# Side-chain replacements in a minibinder against a bacterial deaminase-reductase domain

The target is a bacterial bifunctional deaminase-reductase C-terminal domain-containing protein.

Target sequence: MRKIVYHVATTVDNYIAHTDGSIDGFLQSGAMVDEYLASLSRYDTVFMGRKTYEFGYKYGLQPGQPAYGNMKHYIFSQTLNFPNNEQVEIVKEKELEVINILKQQEGKDIYLCGGGIFAGFLLDNCLIDEMILKVNPIIFGCGIKLFGDSQKSVSLCLVDSKPYEDGGILLTYKFNYS

Starting binder sequence: GIRSRIVDAEGDTAVVRSTFPDDDDDDDDDPWAEFRFRRVSDDTIVLESSGLNTNTPLKARLYFAALPVAEQFFRRR

All structures and binding effects here are model predictions, and experiments might show something different.

## Trial 1: p.Pro57Tyr

The binder's Pro57, in helix 1, rested against the target's Ile23, Phe55 and Tyr59. Modelling p.Pro57Tyr suggested essentially unchanged binding, so it was not kept. The tyrosine gave up Ile23 and reached the target's Gly56 and Ala67, while the binder's Thr56 gained hydrogen bonds to the target's Gln28. These added contacts brought no clear benefit.

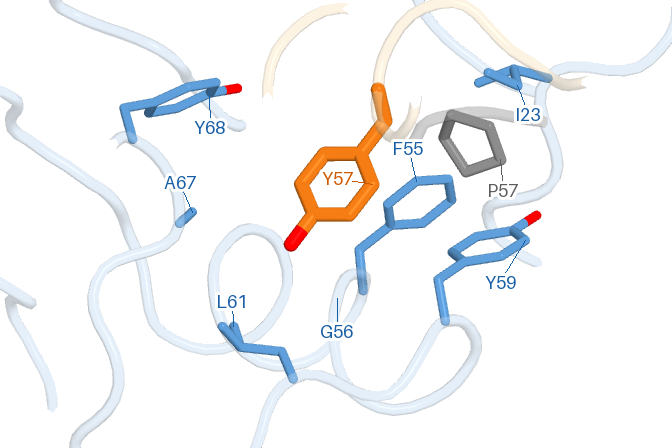
Replacement p.Pro57Tyr near the target's Phe55, Tyr59 and Ala67, with the old side chain gray, the new one orange and target residues blue. Each close-up shows one of several predicted models, with close polar atoms joined by dashes; only those that persist from model to model count as bonds in the text.

## Trial 2: p.Ser50Ile/p.Phe64Met

The binder's Ser50, in strand 4, hydrogen-bonded to the target's Asp34, and its Phe64, in helix 1, lay against the target's Leu40, Tyr68, Asn70 and Met71. Predicted affinity for the double variant was lower than for the running best, and it was dropped. No reliable binding arrangement emerged. Isoleucine lacks serine's hydroxyl, a possible cause, but this trial could not separate the replacements.

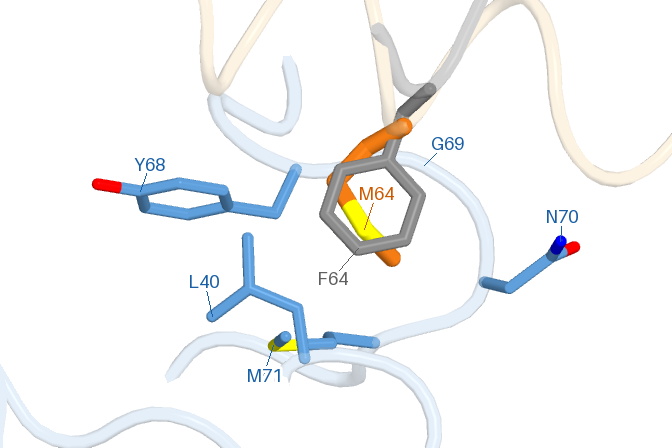
Replacement p.Phe64Met beside the target's Leu40, Tyr68, Asn70 and Met71.

## Trial 3: p.Leu47Gln/p.Lys59Trp

Leu47, in the binder's strand 4, touched the target's Asp34 and Leu37. Its helix 1 residue Lys59 also touched Leu37 and hydrogen-bonded to the target's Gln28 backbone. The doubly replaced form was predicted to grip far less tightly and was discarded. Its placement was uncertain. Glutamine may have spoiled a hydrophobic contact, or tryptophan may have been too bulky for lysine's slot.

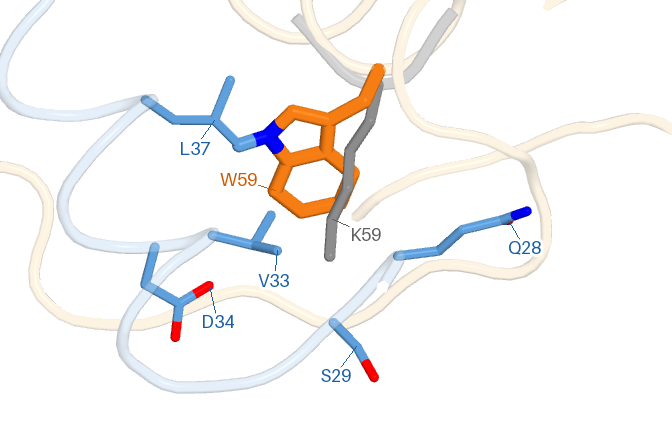
Replacement p.Lys59Trp near the target's Gln28, Val33 and Leu37.

## Trial 4: p.Asn55Val

The binder's loop residue Asn55 leaned on the target's Gln28. In the model, p.Asn55Val left affinity about as it was, and asparagine stayed. Valine touched both Gln28 and the target's Tyr59, suggesting that this position did not depend on a polar side chain.

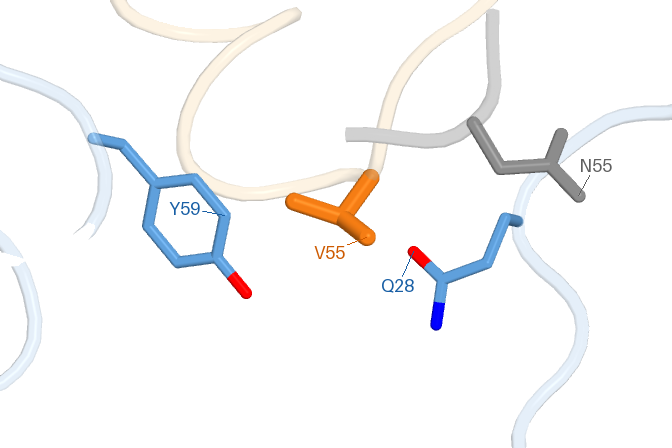
Replacement p.Asn55Val by the target's Gln28 and Tyr59, with the old binder laid onto the new pose.

## Trial 5: p.Leu52Met

Leu52, in the same binder loop, also touched the target's Gln28. The predicted effect of p.Leu52Met on binding was unfavorable, so leucine remained. The complex could not be modelled with confidence, leaving no contacts to explain the loss.

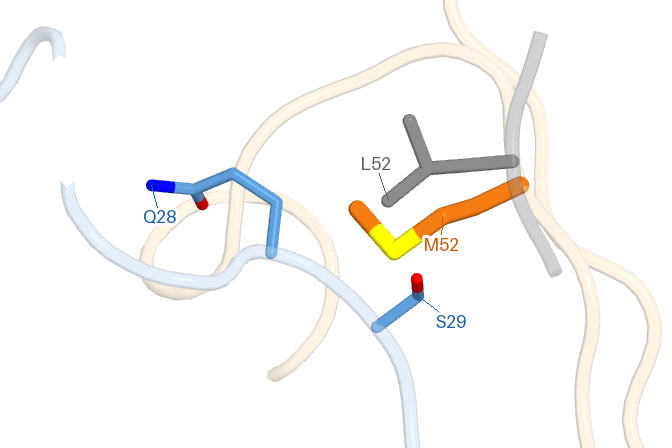
Replacement p.Leu52Met near the target's Gln28 and Ser29.

## Trial 6: p.Phe64Met

The binder's Phe64, lying against the target's Leu40, Tyr68, Asn70 and Met71, was now replaced alone. Carrying p.Phe64Met, the binder formed a predicted interaction that roughly matched that of the running best, which stood. Methionine kept Leu40 and Tyr68, exchanging the other partners for the target's Gly69. An aromatic ring therefore seemed dispensable, making p.Ser50Ile the likelier cause of the loss in trial 2.

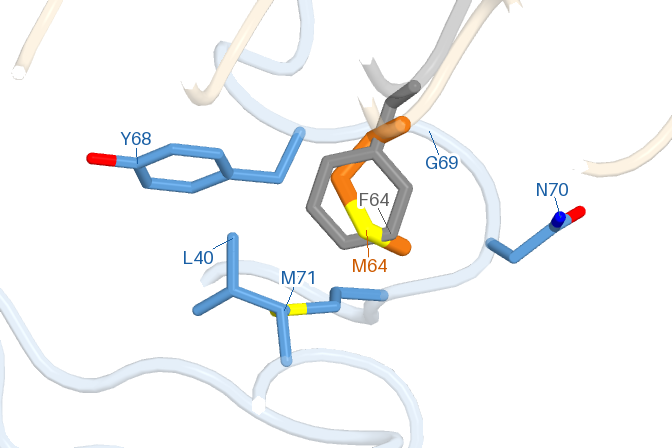
Replacement p.Phe64Met among the target's Leu40, Tyr68 and Gly69.

## Trial 7: p.Arg39Leu/p.Phe64Leu

Arg39, in the binder's strand 3, had no lasting target contact, while its Phe64 occupied the patch around the target's Leu40 and Tyr68. Modelling the pair suggested better binding, and it became the running best.

Leu39 likewise made no steady contact, and Leu64 kept the target's Leu40, Tyr68 and Asn70 but lost Met71. Elsewhere, the binder's Asn55 and Thr56 gained hydrogen bonds to the target's Tyr59 and Gln28, respectively. A smaller side chain at 64 may have let the helix settle, or Leu39 may have acted through the fold. Neither replacement was tested alone.

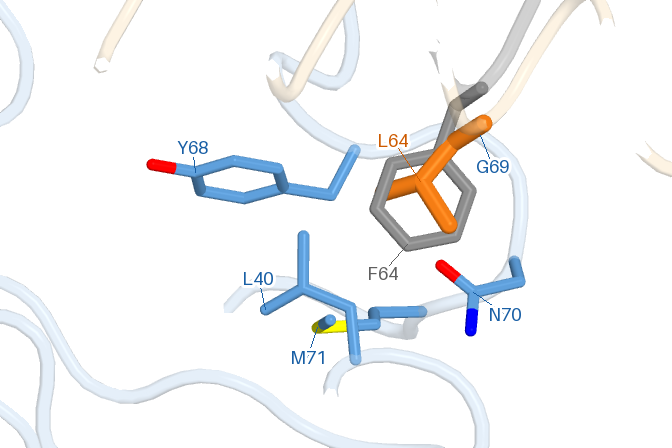
Replacement p.Phe64Leu against the target's Leu40, Tyr68 and Asn70.

## Trial 8: p.Thr56Phe/p.Ala60Trp

In binder helix 1, Thr56 hydrogen-bonded to the target's Gln28 and touched its Tyr36, while Ala60 grazed the target's Tyr36, Leu37, Leu40 and Tyr68. This variant's computed affinity was far lower than that of the running best, and it was set aside. No dependable structure of the complex resulted. The large rings probably crowded a close-fitting helix face, and phenylalanine also removed a hydroxyl, but their separate effects were unknown.

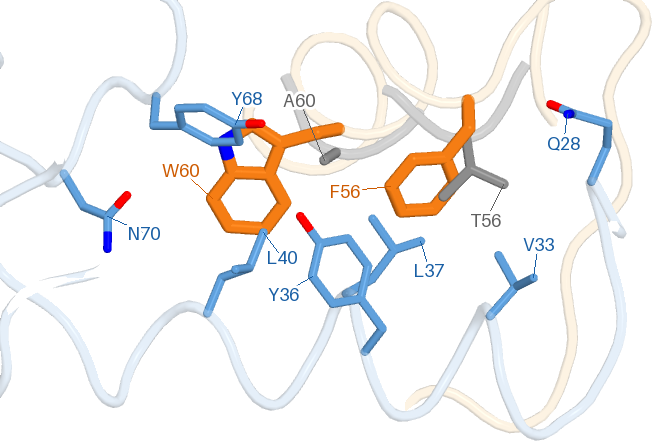
Replacements p.Thr56Phe/p.Ala60Trp facing the target's Gln28, Tyr36, Leu37 and Tyr68.

## Trial 9: p.Pro57Tyr

In the running best, the binder's Pro57 now touched only the target's Ile23 and Phe55. The p.Pro57Tyr form was predicted to grip more tightly and was carried forward.

Tyrosine spread across the target's Phe55, Gly56, Tyr59 and Ala67. The binder's Arg61 moved its hydrogen bond from the target's Tyr59 backbone to that of Ala67, and the binder's Ser50 gained a backbone hydrogen bond to the target's Asp34. The ring plausibly suited this partly aromatic patch and restored the Tyr59 contact that proline had lost in trial 7. Since the same replacement was neutral in trial 1, its value apparently depended on the surrounding design.

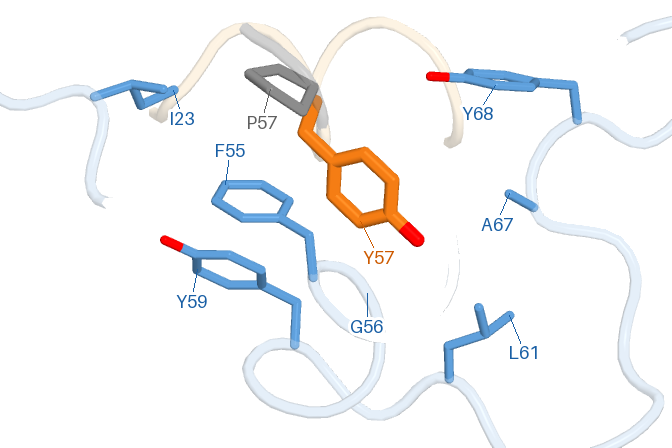
Replacement p.Pro57Tyr beside the target's Phe55, Gly56, Tyr59 and Ala67.

## Trial 10: p.Glu48Leu

Glu48, in the binder's strand 4, only brushed the target's Asp34. Replacement p.Glu48Leu left predicted affinity about the same and was not adopted. Leucine was equally peripheral, so removing the negative charge probably mattered little.

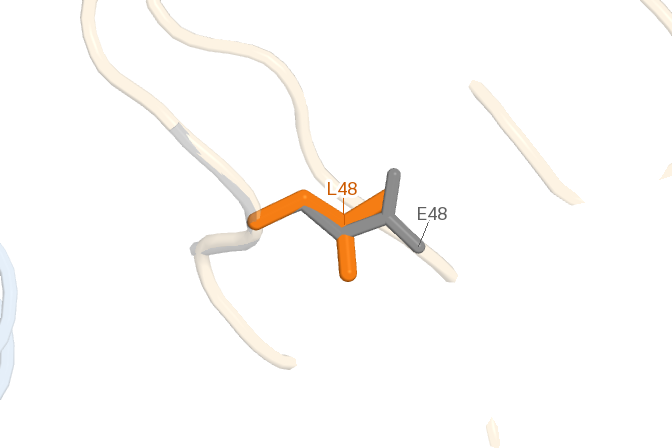
Replacement p.Glu48Leu, with no target residue close enough to draw.

## Trial 11: p.Asn55Ile

The binder's Asn55 now rested on the target's Tyr59. The computed effect of p.Asn55Ile on binding was neutral, and the running best stood. Isoleucine kept Tyr59 and added the target's Gln28, echoing valine in trial 4. This loop position seemed to tolerate branched hydrophobic residues without profiting from them.

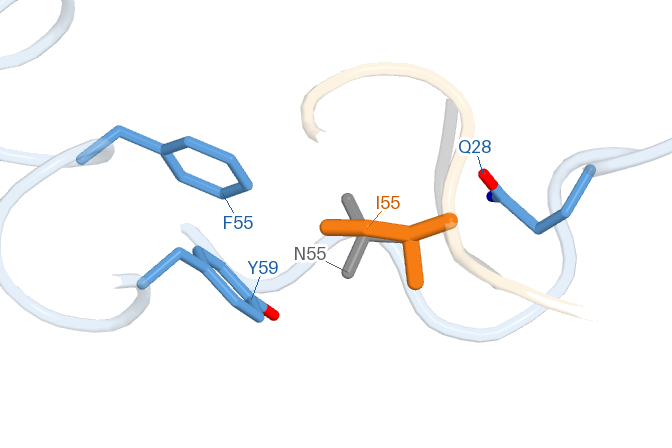
Replacement p.Asn55Ile near the target's Gln28, Phe55 and Tyr59.

## Trial 12: p.Tyr57Pro/p.Lys59Gln

The binder's Tyr57 covered the target's Phe55, Gly56, Tyr59 and Ala67, and its Lys59 engaged the target's Gln28 backbone and Leu37. With both replaced, the predicted interaction was weaker than that of the running best, so neither change was kept. Proline reached only Phe55 and Tyr59, while glutamine still touched Leu37 and hydrogen-bonded to Gln28, though no longer to its backbone. Undoing trial 9 could account for the loss, leaving glutamine's role unresolved.

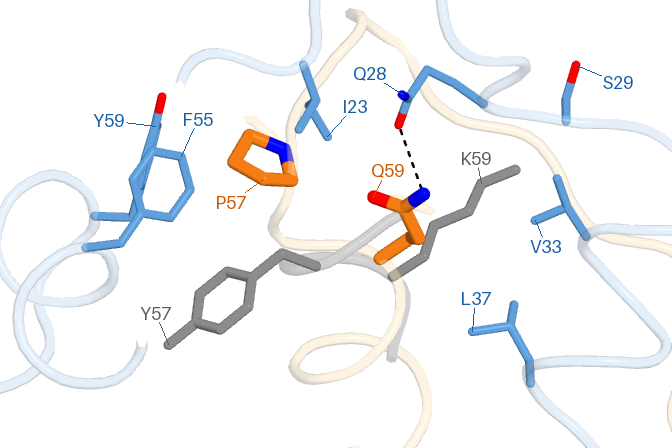
Replacements p.Tyr57Pro/p.Lys59Gln near the target's Gln28, Leu37, Phe55 and Tyr59.

## Trial 13: p.Phe35Met

Phe35, in the binder's strand 3, lightly touched the target's Leu37. Modelling p.Phe35Met suggested poorer binding, and phenylalanine was retained. Methionine made equally slight contact, while the binder's Ser50 lost its backbone hydrogen bond to the target's Asp34. The ring may have supported the binder's own fold, as the direct contacts explained little.

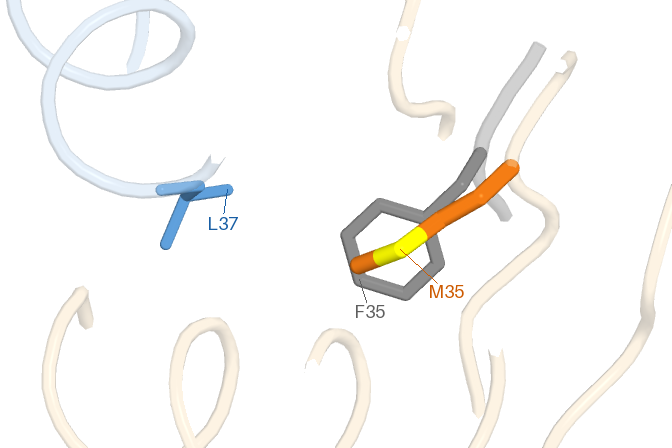
Replacement p.Phe35Met near the target's Leu37.

## Trial 14: p.Arg61Ile/p.Tyr63Arg

In binder helix 1, Arg61 touched the target's Ala67 and hydrogen-bonded to its backbone, while Tyr63 lay on the target's Leu37 and Ala38. Predicted affinity fell far below that of the running best, and the pair was rejected. The binder found no trustworthy position. Isoleucine's side chain cannot donate a hydrogen bond, and arginine would bring charge to a nonpolar patch, so either could have contributed.

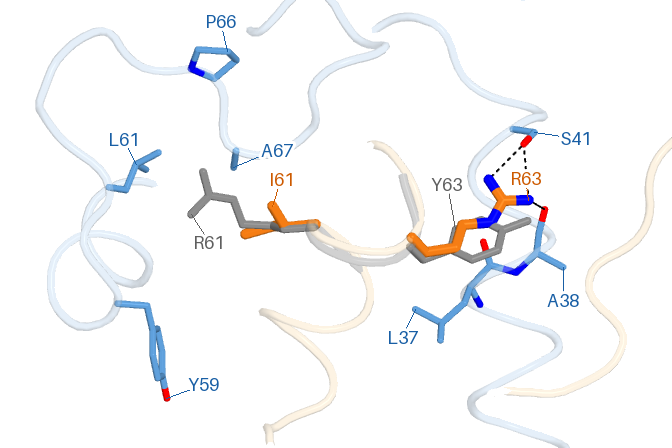
Replacements p.Arg61Ile/p.Tyr63Arg near the target's Leu37, Ala38, Pro66 and Ala67.

## Trial 15: p.Tyr57Trp

The binder's Tyr57 lay across the target's Phe55, Gly56, Tyr59 and Ala67. The p.Tyr57Trp form was predicted to grip less tightly, so tyrosine stayed. Tryptophan kept the other partners but traded Ala67 for the target's Leu61. The patch apparently suited tyrosine's shape better than a wider double ring.

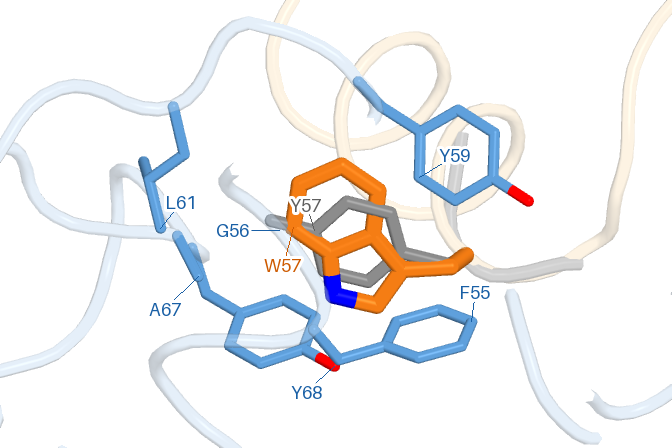
Replacement p.Tyr57Trp among the target's Phe55, Tyr59, Leu61 and Ala67.

## Trial 16: p.Leu52Pro

By this stage, the binder's loop residue Leu52 had no persistent target contact. Replacement p.Leu52Pro improved predicted affinity and joined the running best. Proline made no steady contact either, and the binder's Ser50 lost its backbone hydrogen bond to the target's Asp34, so contacts did not explain the gain. Proline may have stiffened the loop in a useful shape, which the flexible methionine of trial 5 would not have done.

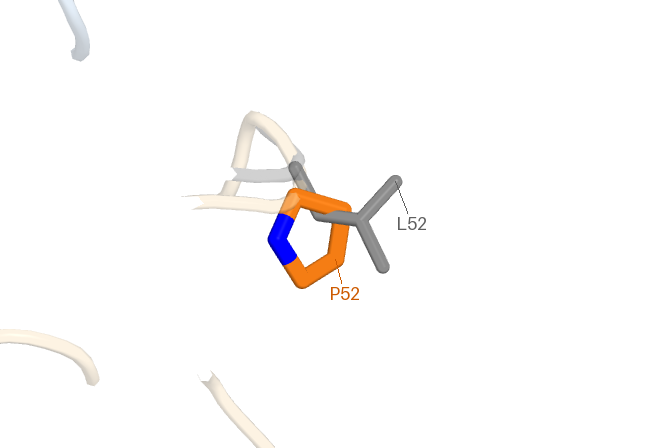
Replacement p.Leu52Pro, with no target residue near enough to show.

## Trial 17: p.Lys59Tyr

The binder's Lys59 hydrogen-bonded to the target's Gln28 backbone and lay along its Leu37. The predicted effect of p.Lys59Tyr on binding was strongly unfavorable, and lysine was kept. Tyrosine touched the target's Val33 and Leu37 but lost the hydrogen bond, while the binder's Asn53 shifted from the target's Ser29 to Gln28. Lysine's slender chain and charged tip seemed hard to replace, consistent with trials 3 and 12.

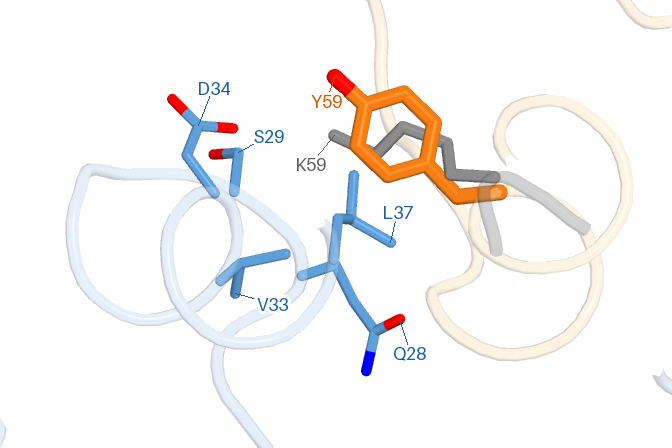
Replacement p.Lys59Tyr near the target's Gln28, Val33 and Leu37.

## Trial 18: p.Phe20Tyr

Phe20, in a binder loop, had no regular contact with the target. Carrying p.Phe20Tyr, the binder formed a predicted interaction about equal to that of the running best, which was retained. Tyrosine only skimmed the target's Tyr59, Gly60 and Gln65, probably too lightly to help, and the binder's Asn53 lost its hydrogen bond to the target's Ser29.

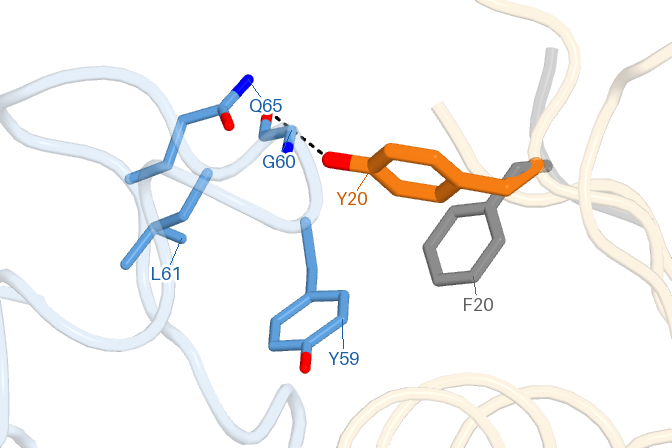
Replacement p.Phe20Tyr near the target's Tyr59, Gly60 and Gln65.

## The final design and what the target wants

The overall best came from trial 16 and carried p.Arg39Leu/p.Leu52Pro/p.Pro57Tyr/p.Phe64Leu. It was predicted to bind far better than the starting design, with a confidently modelled interface.

Final binder sequence: GIRSRIVDAEGDTAVVRSTFPDDDDDDDDDPWAEFRFRLVSDDTIVLESSGPNTNTYLKARLYLAALPVAEQFFRRR

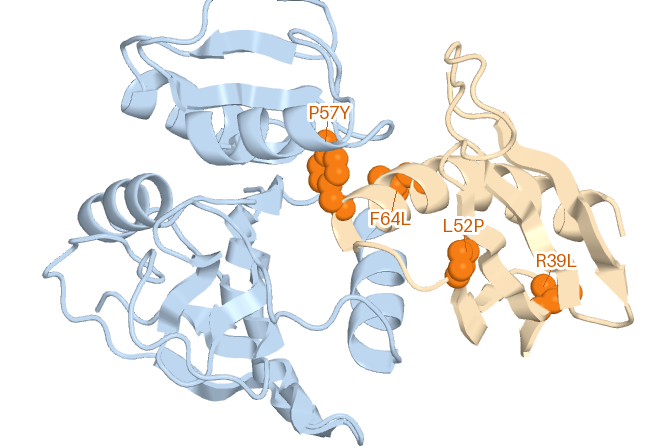
The whole final complex, with the target pale blue, the binder pale orange and side chains that differ from the start as orange spheres.

Binder helix 1 carried most of the interface. There the predictions favored tyrosine at 57 against the target's Phe55 and Tyr59, lysine at 59 reaching its Gln28 backbone, and a hydrophobic residue at 64 against its Leu40 and Tyr68. On evidence from paired replacements only, they also favored keeping the binder's Thr56 hydrogen-bonded to the target's Gln28, Ala60 small, Arg61 bonded to the target's backbone around Ala67, and Tyr63 on the target's Leu37. The same caution applied to the binder's Leu47 and Ser50, which supplied a nonpolar side chain and a hydroxyl beside the target's Asp34.

Away from close contact, the predictions favored the binder's Pro52 and Phe35, while Leu39 was carried along without a separate test. Binder positions 20, 48 and 55 tolerated the replacements tried. The models argued against methionine at 35 or 52, tryptophan at 57, and bulky rings at 59 or at 56 and 60 together.